Mutations in an antibody Fv modelled against a HicA family toxin

The target was a bacterial HicA family toxin of a type II toxin-antitoxin system.

Target sequence: MLTPTQHTLDKLENLLKSAGYKVRYEKGNFKTGACLLQSSRMIVVNKFSNLESKVQAIAELIRQLEIDNEQLDDKQLAFLQQIRKTELQL

Starting Fv, numbered sequentially along each chain: VH: QVQLVQSGAEVKKPGASVKVSCKASGYNFRRSYIHWVRQAPGQGLEWMGWINIYDGSTNYAQKVQGRVTMTADTSTSTAYMDLRSLRSDDTAVYYCARIRTPTSDTVWGQGTTVTVSS VL: DIVMTQTPLSLSVTPGQPASISCKSSQSLPPIIGILGFYWYLQKPGQPPQLLIYEGSKRASGVPDRFSGSGSGTDFTLKISRVEAEDVGIYYCMQKLKQTTTFGQGTKVEIK

Here is the predicted structure of the unmutated complex.
């Protein structure tokens, strides 16, 4: 289980950045999601979401993404494995 | 200079097993996936599965599920594909491939011919 | 499993003329976080496959701009604007959805 702390959110964000995704925080009435703009890999986070919601939404996106292991360091690979283990299968 | 070098050709009888090796060099093998793809004579490519070298997890194509085991030895940077209970329709060239996704950087081994005949 | 069906299975082209290869999937292939898991490979005679197109439309490194990929959903197309002798081989589409991978049956391209 991922603990919904700022440290966890920072780790999630850094993992996405290392994997070639950009993360932006925007105000609005929308769900956190991905946006393909001119082939850029953009994740847009709802700035008004609470910390738990941000952590859960980003973790779920990471579980869906194609992540190139070779772009991550060992700590990030271990964290990715933890993120995937906390996903209960449907 | 990324390179995948596979073991030599094999001739087997039905019911036997074959283990093909794939030695990697020129990159961090431990952080990669290795895919196995085969091609029967005159036929198209058939994906068999992948192994995540980092954690040893695997995903096998349904057609070979239960007959295939994919492993790796990080100390020798070598991936292995073991196919059991061979049948004549397992005759094919077997490729290993370092397929990076979503990036476009791919490298394929030279192929290993496995012939299954009585 | 997702079935990938290519047409035509064989194509004979006069040098310098265009070629077009279709690939249809048995299920829609939605982009995952903006990334389409659809690829084109070329297998030249006697060689392993080589990547041509990734993410449906992006050319791999070293691939000439006469190759272009397009499509979405279930319908995908590879176009060669001017076929050259070095383009001879078998072209495969490939999908990757939910960690599984499926190739099309291949399209053999020959020079007339």
């Amino acid at each position: 289980m991922l603990t919904p702390t700022q440290h966890t959110l920072d780790k999630l964000e850094n993992l996405l950045k290392s994997a070639g995704y950009k993360v932006r925080y925007e105000k609005g009435n929308f769900k956190t999601g991905a946006c393909l703009l001119q082939s850029s890999r953009m994740i847009v986070v709802n700035k008004f979401s609470n910390l738990e919601s941000k952590v859960q939404a980003i973790a779920e996106l990471i579980r869906q993404l194609e992540i190139d292991n070779e772009q991550l360091d060992d700590k990030q690979l271990a964290f990715l494995q933890q993120i995937r283990k906390t996903e209960l299968q449907l | 200079q990324v390179q995948l070098v596979q073991s030599g050709a094999e001739v087997k009888k039905p019911g036997a097993s074959v283990k093909v090796s794939c030695k990697a060099s020129g990159y961090n093998f431990r952080r990669s996936y290795i895919h196995w793809v085969r091609q029967a004579p005159g036929q198209g490519l058939e994906w068999m599965g992948w192994i995540n070298i980092y954690d040893g997890s695997t995903n096998y194509a349904q057609k070979v599920q239960g007959r295939v085991t994919m492993t790796a030895d990080t100390s020798t940077s070598t991936a292995y594909m073991d196919l059991r209970s061979l049948r004549s329709d397992d005759t094919a060239v077997y490729y290993c491939a370092r397929i990076r996704t979503p990036t476009s950087d791919t490298v394929w081994g030279q192929g290993t011919t496995v012939t299954v005949s009585s | 499993d997702i079935v990938m069906t290519q047409t035509p299975l064989s194509l004979s082209v006069t040098p310098g003329q265009p070629a077009s290869i279709s690939c249809k999937s048995s299920q829609s292939l939605p982009p995952i976080i903006g990334i389409l898991g659809f690829y084109w490979y070329l297998q030249k005679p006697g060689q392993p496959p080589q990547l041509l197109i990734y993410e449906g439309s992006k050319r791999a490194s070293g691939v000439p701009d006469r190759f272009s990929g397009s499509g979405s959903g279930t319908d995908f197309t590879l176009k060669i604007s001017r076929v050259e002798a070095e383009d001879v081989g078998i072209y495969y589409c490939m999908q990757k959805l939910k960690q599984t991978t499926t190739f099309g049956q291949g399209t053999k391209v020959e020079i007339k």

Every structure and effect on binding described here came from computation rather than experiment.

The first design made VL I32V in CDR-L1, where the isoleucine rested against target Q64. The mutation was predicted to be neutral. Valine kept the contact, suggesting that the extra methyl group contributed little. The starting Fv remained the reference, the best design so far and the basis for the next.

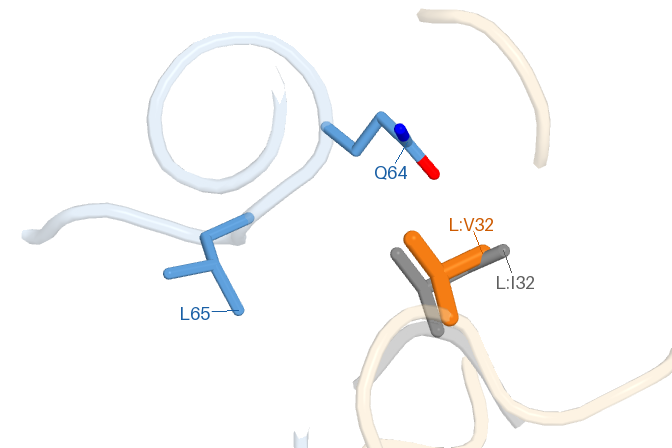
VL I32V near target Q64 and L65, with the old side chain gray, the new one orange and target residues blue. The close-ups each come from a single predicted structure, whose polar contacts are dashed; the text goes by what most predictions agree on, which may be fewer bonds.

VH P102H replaced a CDR-H3 proline that lay against target R41 and E66. It was predicted to weaken binding. The complex could not be modelled reliably, so any explanation was tentative, but the loop may have needed the rigidity of proline.

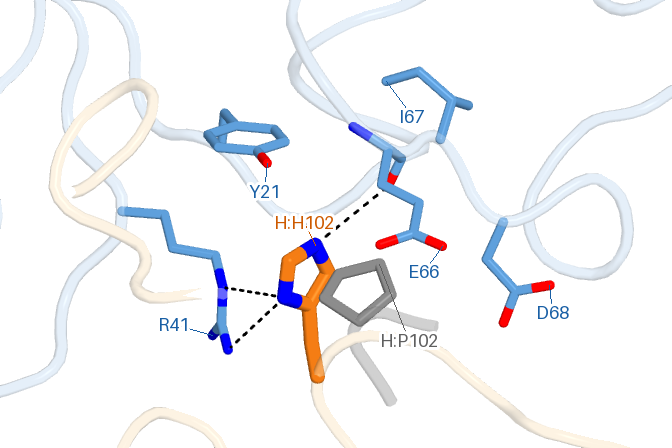
VH P102H beside target Y21, R41, E66, I67 and D68.

VL K98R altered a CDR-L3 lysine with no consistent target contact. Predicted binding was essentially unchanged. Arginine found no steady partner either, and contacts gained elsewhere brought no evident advantage.

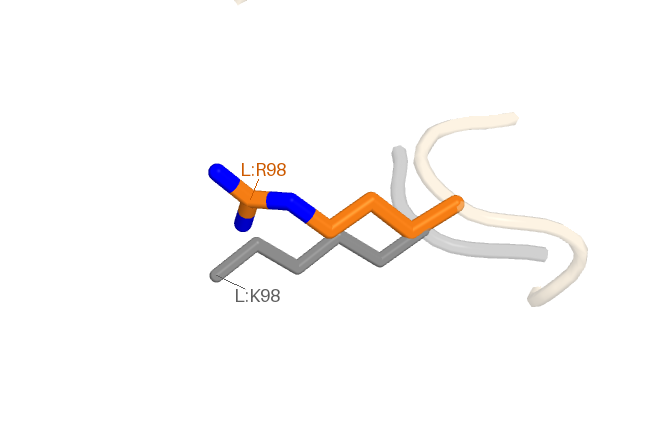
VL K98R, with no target residue close enough to be drawn.

The next design combined VH D55Y and R100H. The CDR-H2 aspartate grazed target Q81, while the CDR-H3 arginine lay across target D68 and E70 and formed a salt bridge with D68. The pair was predicted to destabilize the complex severely, and no dependable binding geometry emerged. Histidine, shorter and mostly uncharged, probably could not maintain the salt bridge, although the tyrosine may also have contributed.

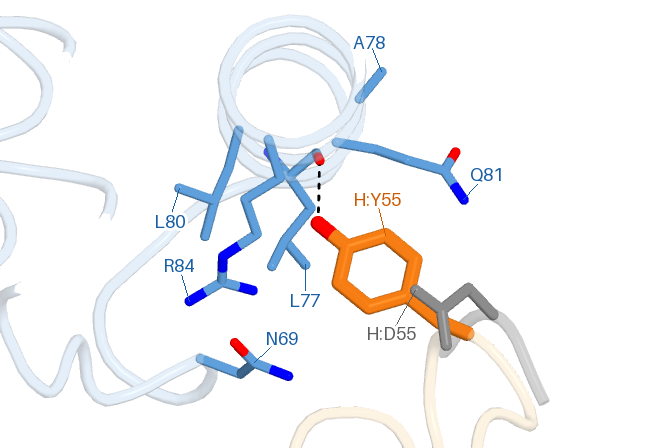
VH D55Y near target N69, L77, Q81 and R84.

In CDR-H1, VH R31K replaced an arginine that contacted target E70, D73 and L77, hydrogen-bonded to the L72 backbone and formed a salt bridge with D74. The mutation was predicted to strengthen binding and entered the reference. Lysine gave up target D73 and D74 but kept the other contacts, and it added packing and a backbone hydrogen bond with target N69. A closer fit there may have outweighed the lost ion pair.

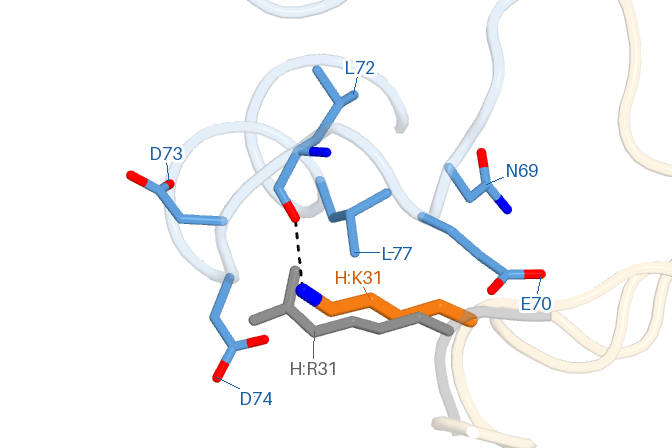
VH R31K among target N69, E70, L72, D73, D74 and L77.

VH R98A removed a CDR-H3 side chain that formed a salt bridge with target E70. This was predicted to be strongly deleterious. The Fv could no longer be placed with confidence, consistent with that charge pair serving as an anchor.

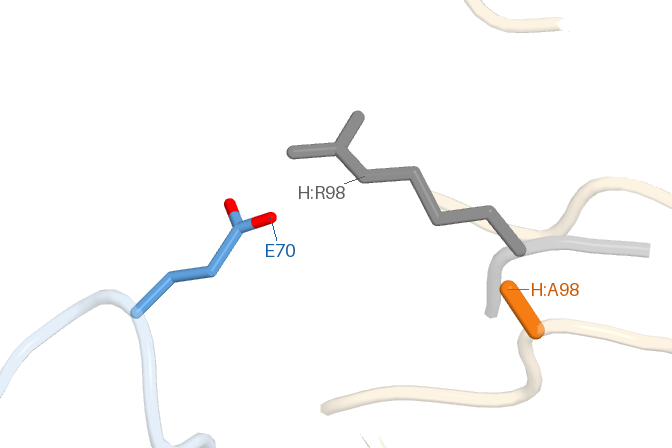
VH R98A opposite target E70.

VH Y54F and T101P were then made together. The CDR-H2 tyrosine touched target L77 and hydrogen-bonded to the A78 backbone, and the CDR-H3 threonine hydrogen-bonded to target E66. The combination was predicted to be neutral and was not retained. Phenylalanine still met L77 and proline settled against E66, so packing may have offset the lost hydrogen bonds.

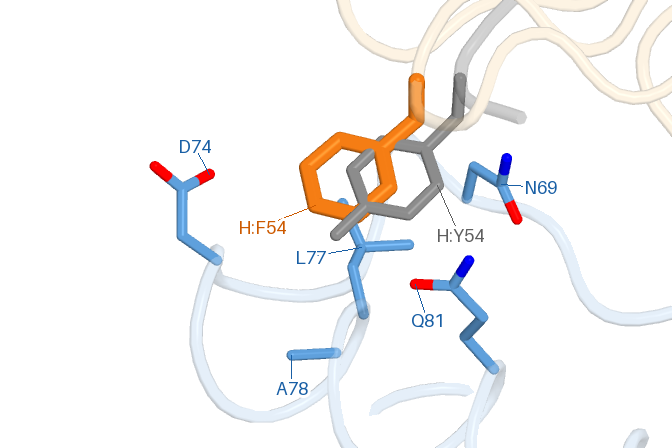
VH Y54F near target N69, D74, L77, A78 and Q81.

Another design paired VH T101P with P102H. In the reference, the threonine hydrogen-bonded to target E66, while the proline contacted target R41 and E66 and made a backbone hydrogen bond with R41. Together the mutations were predicted to stabilize the complex, and both were carried forward. The new proline lay against target E66 and D68, and histidine hydrogen-bonded to the E66 backbone. Since histidine alone had been unfavorable in the starting Fv, a proline one position earlier may have restored the loop constraint it needed, though VH K31 was now present too.

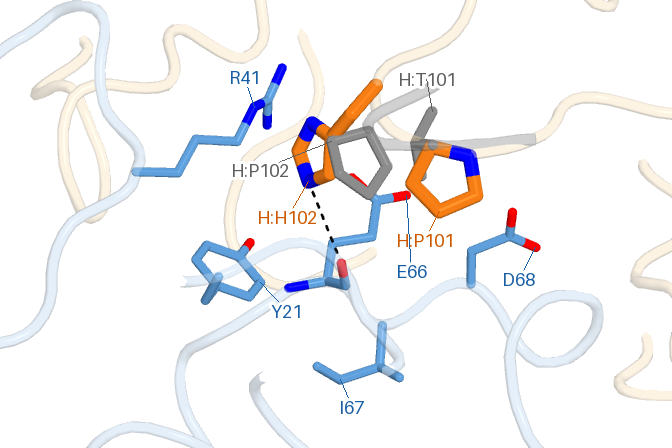
VH T101P and P102H alongside target Y21, R41, E66, I67 and D68.

VH S32K lengthened a CDR-H1 residue that only brushed target E70. Binding was predicted to weaken greatly, and the model gave no trustworthy arrangement. Despite the nearby acid, there may have been no room for lysine, particularly with VH R98 and R100 already engaging that glutamate.

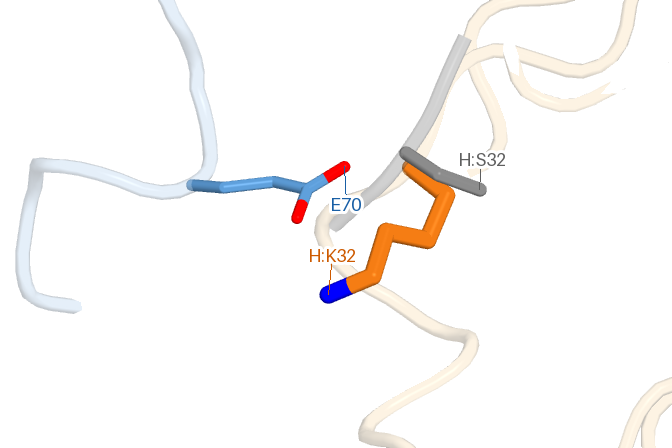
VH S32K next to target E70.

VH Y54F was next made alone, at a tyrosine whose contact in this reference was target L77. The predicted effect was neutral, leaving the reference unchanged. Phenylalanine preserved the contact, implying that the hydroxyl was dispensable in this setting.

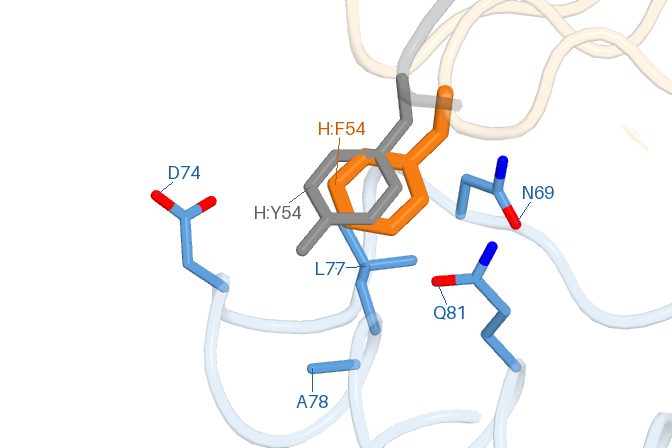
VH Y54F with target N69, D74, L77, A78 and Q81.

VL I32V returned together with VL K96L. The isoleucine lightly touched target Q64 and L65, and the CDR-L3 lysine formed a salt bridge with target E66. This design was predicted to be beneficial and became the reference. The Fv shifted, bringing valine onto the target strand at A34, C35 and L36, while leucine lay against E66. VH H102 gained a hydrogen bond to target Y21 and VH Y54 one to the target D74 backbone, although some packing was lost elsewhere. The benefit plausibly came from this repositioning. Valine had earlier been neutral, but leucine was never tested alone, so neither could take sole credit.

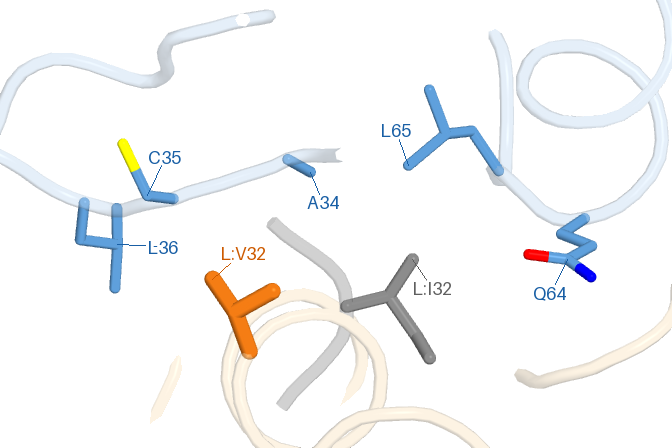
VL I32V near target A34, C35, L36, Q64 and L65.

VH R100N changed the arginine that still spanned target D68 and E70 and paired with the charge of D68. A large destabilization of the complex was predicted, with no reliable placement of the Fv. Asparagine presumably lacked both the reach and the charge for this acidic stretch.

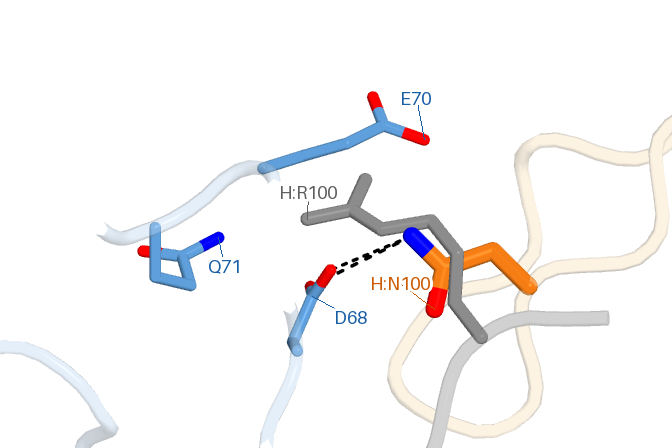
VH R100N facing target D68, E70 and Q71.

VH Y54W was combined with VH P101N. The tyrosine contacted target L77 and bonded to the D74 backbone, and the proline lay along target E66, I67 and D68. The design was predicted to weaken binding markedly. Tryptophan touched D74 and L77 without the hydrogen bond, asparagine scarcely reached E66, and VH R100 lost its packing against D68. A loosened CDR-H3 was a plausible cause, but the larger ring could not be excluded.

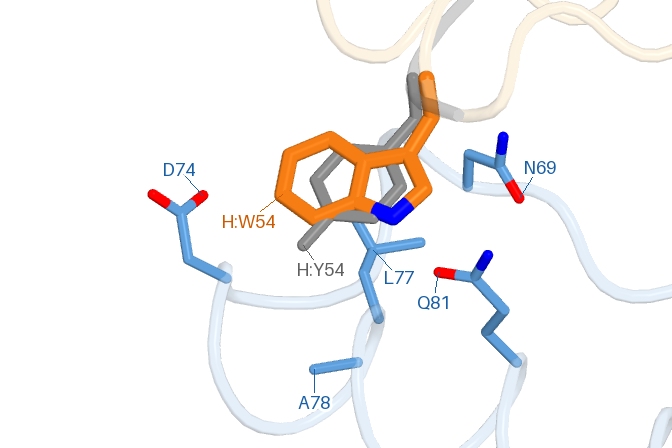
VH Y54W beside target N69, D74, L77, A78 and Q81.

VH Y33E and VL L97R followed. The CDR-H1 tyrosine rested on target N69 and hydrogen-bonded to target R84, whereas the CDR-L3 leucine had only marginal contact with target E66. The pair was predicted to be highly deleterious. Glutamate hydrogen-bonded to N69 but did not engage R84, and arginine stayed at the fringe of E66. Aromatic packing had apparently been traded for charges that formed no salt bridges, though the two effects were not separated.

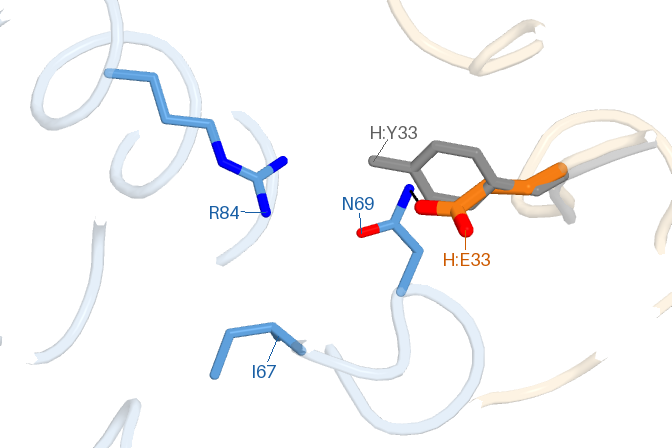
VH Y33E near target I67, N69 and R84.

VH R100H and H102Y altered CDR-H3 together. The arginine engaged target D68 and E70, while the histidine touched target R41 and hydrogen-bonded to Y21 and the E66 backbone. These mutations were predicted to destabilize the complex greatly. New contacts could not be assigned with confidence. The result matched the other replacements of VH R100, leaving the effect of tyrosine unknown.

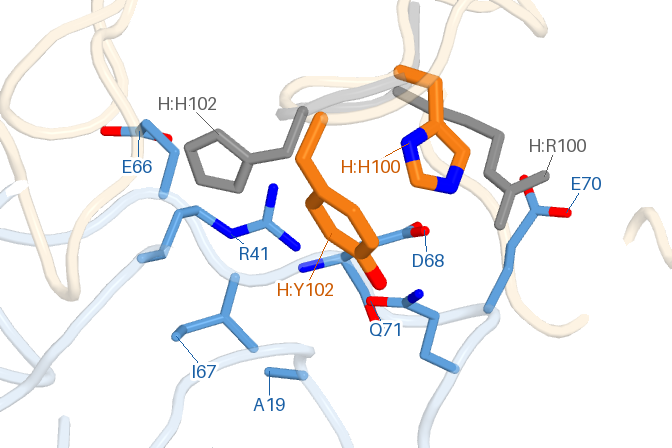
VH R100H and H102Y, laid onto the earlier design's pose, near target R41, E66, D68 and E70.

VL L29I and L96G replaced a CDR-L1 leucine that skimmed target Q64 and the CDR-L3 leucine lying against target E66. Much weaker binding was predicted. Isoleucine made no steady contact and glycine hardly met E66. The hydrogen bonds from VH H102 to target Y21 and from VH Y54 to target D74 also disappeared. Removing the side chain at VL 96 may have partly undone the earlier repositioning, although neither mutation was isolated.

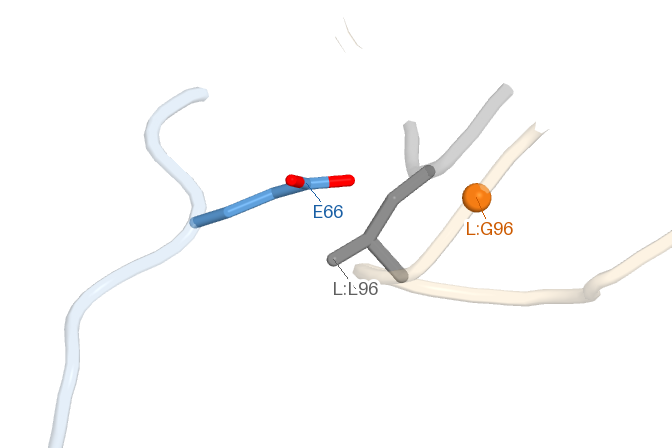
VL L96G beside target E66.

VL Q99V changed a CDR-L3 glutamine that made a backbone hydrogen bond with target E66 and contacted target R84. It was predicted to be deleterious. Valine kept only a glancing contact with E66, and VL K58 lost its hydrogen bond to the target S39 backbone. The short, branched side chain probably could not reach R84 and may have disturbed the local backbone.

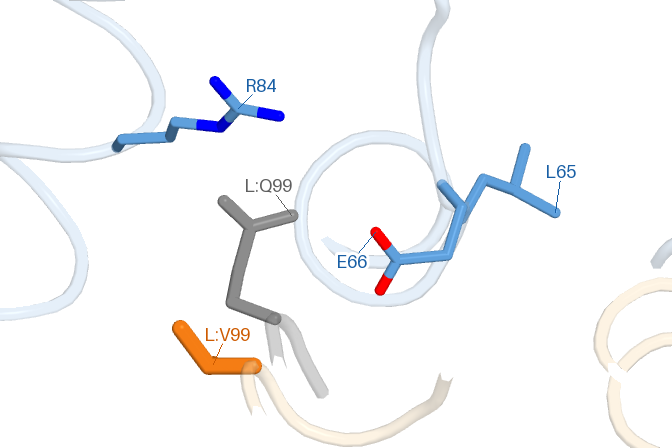
VL Q99V near target L65, E66 and R84.

The best design overall carried VH R31K, T101P and P102H with VL I32V and K96L. It was predicted to bind much more strongly than the starting Fv, with moderate confidence in the modelled interface.

Final sequence: VH: QVQLVQSGAEVKKPGASVKVSCKASGYNFRKSYIHWVRQAPGQGLEWMGWINIYDGSTNYAQKVQGRVTMTADTSTSTAYMDLRSLRSDDTAVYYCARIRPHTSDTVWGQGTTVTVSS VL: DIVMTQTPLSLSVTPGQPASISCKSSQSLPPVIGILGFYWYLQKPGQPPQLLIYEGSKRASGVPDRFSGSGSGTDFTLKISRVEAEDVGIYYCMQLLKQTTTFGQGTKVEIK

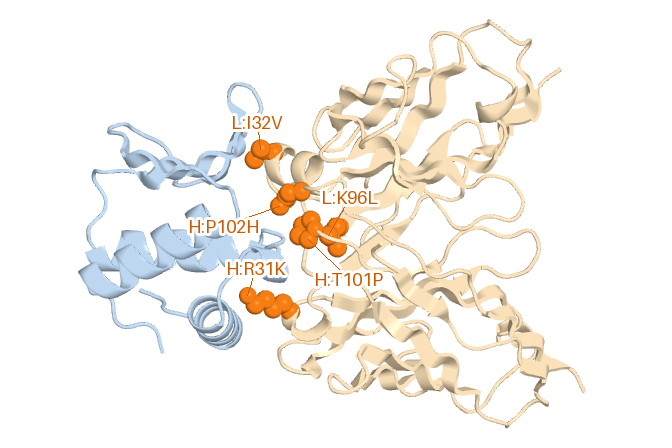
The final complex, with the target pale blue, the Fv pale orange and side chains that differ from the start as orange spheres.

The predictions favored a binder built around the target's acidic stretch of E66, D68 and E70. Arginines at VH 98 and 100 supplied salt bridges to E70 and D68, and every design that replaced either fared far worse. Proline at VH 101 with histidine at VH 102 suited the same stretch, and lysine at VH 31 fitted beside target N69. Aromatic rings at VH 33 and 54 met target N69 and L77, with tyrosine or phenylalanine serving equally at VH 54 where compared. In VL, the predictions favored valine at 32 together with leucine at 96, against the target's A34 to L36 strand and E66 respectively, and glutamine over valine at 99. They disfavored lysine at VH 32 and designs with proline at neither VH 101 nor 102. On the evidence of paired mutations only, they also argued against glycine at VL 96, tryptophan at VH 54 and new charges at VH 33 and VL 97.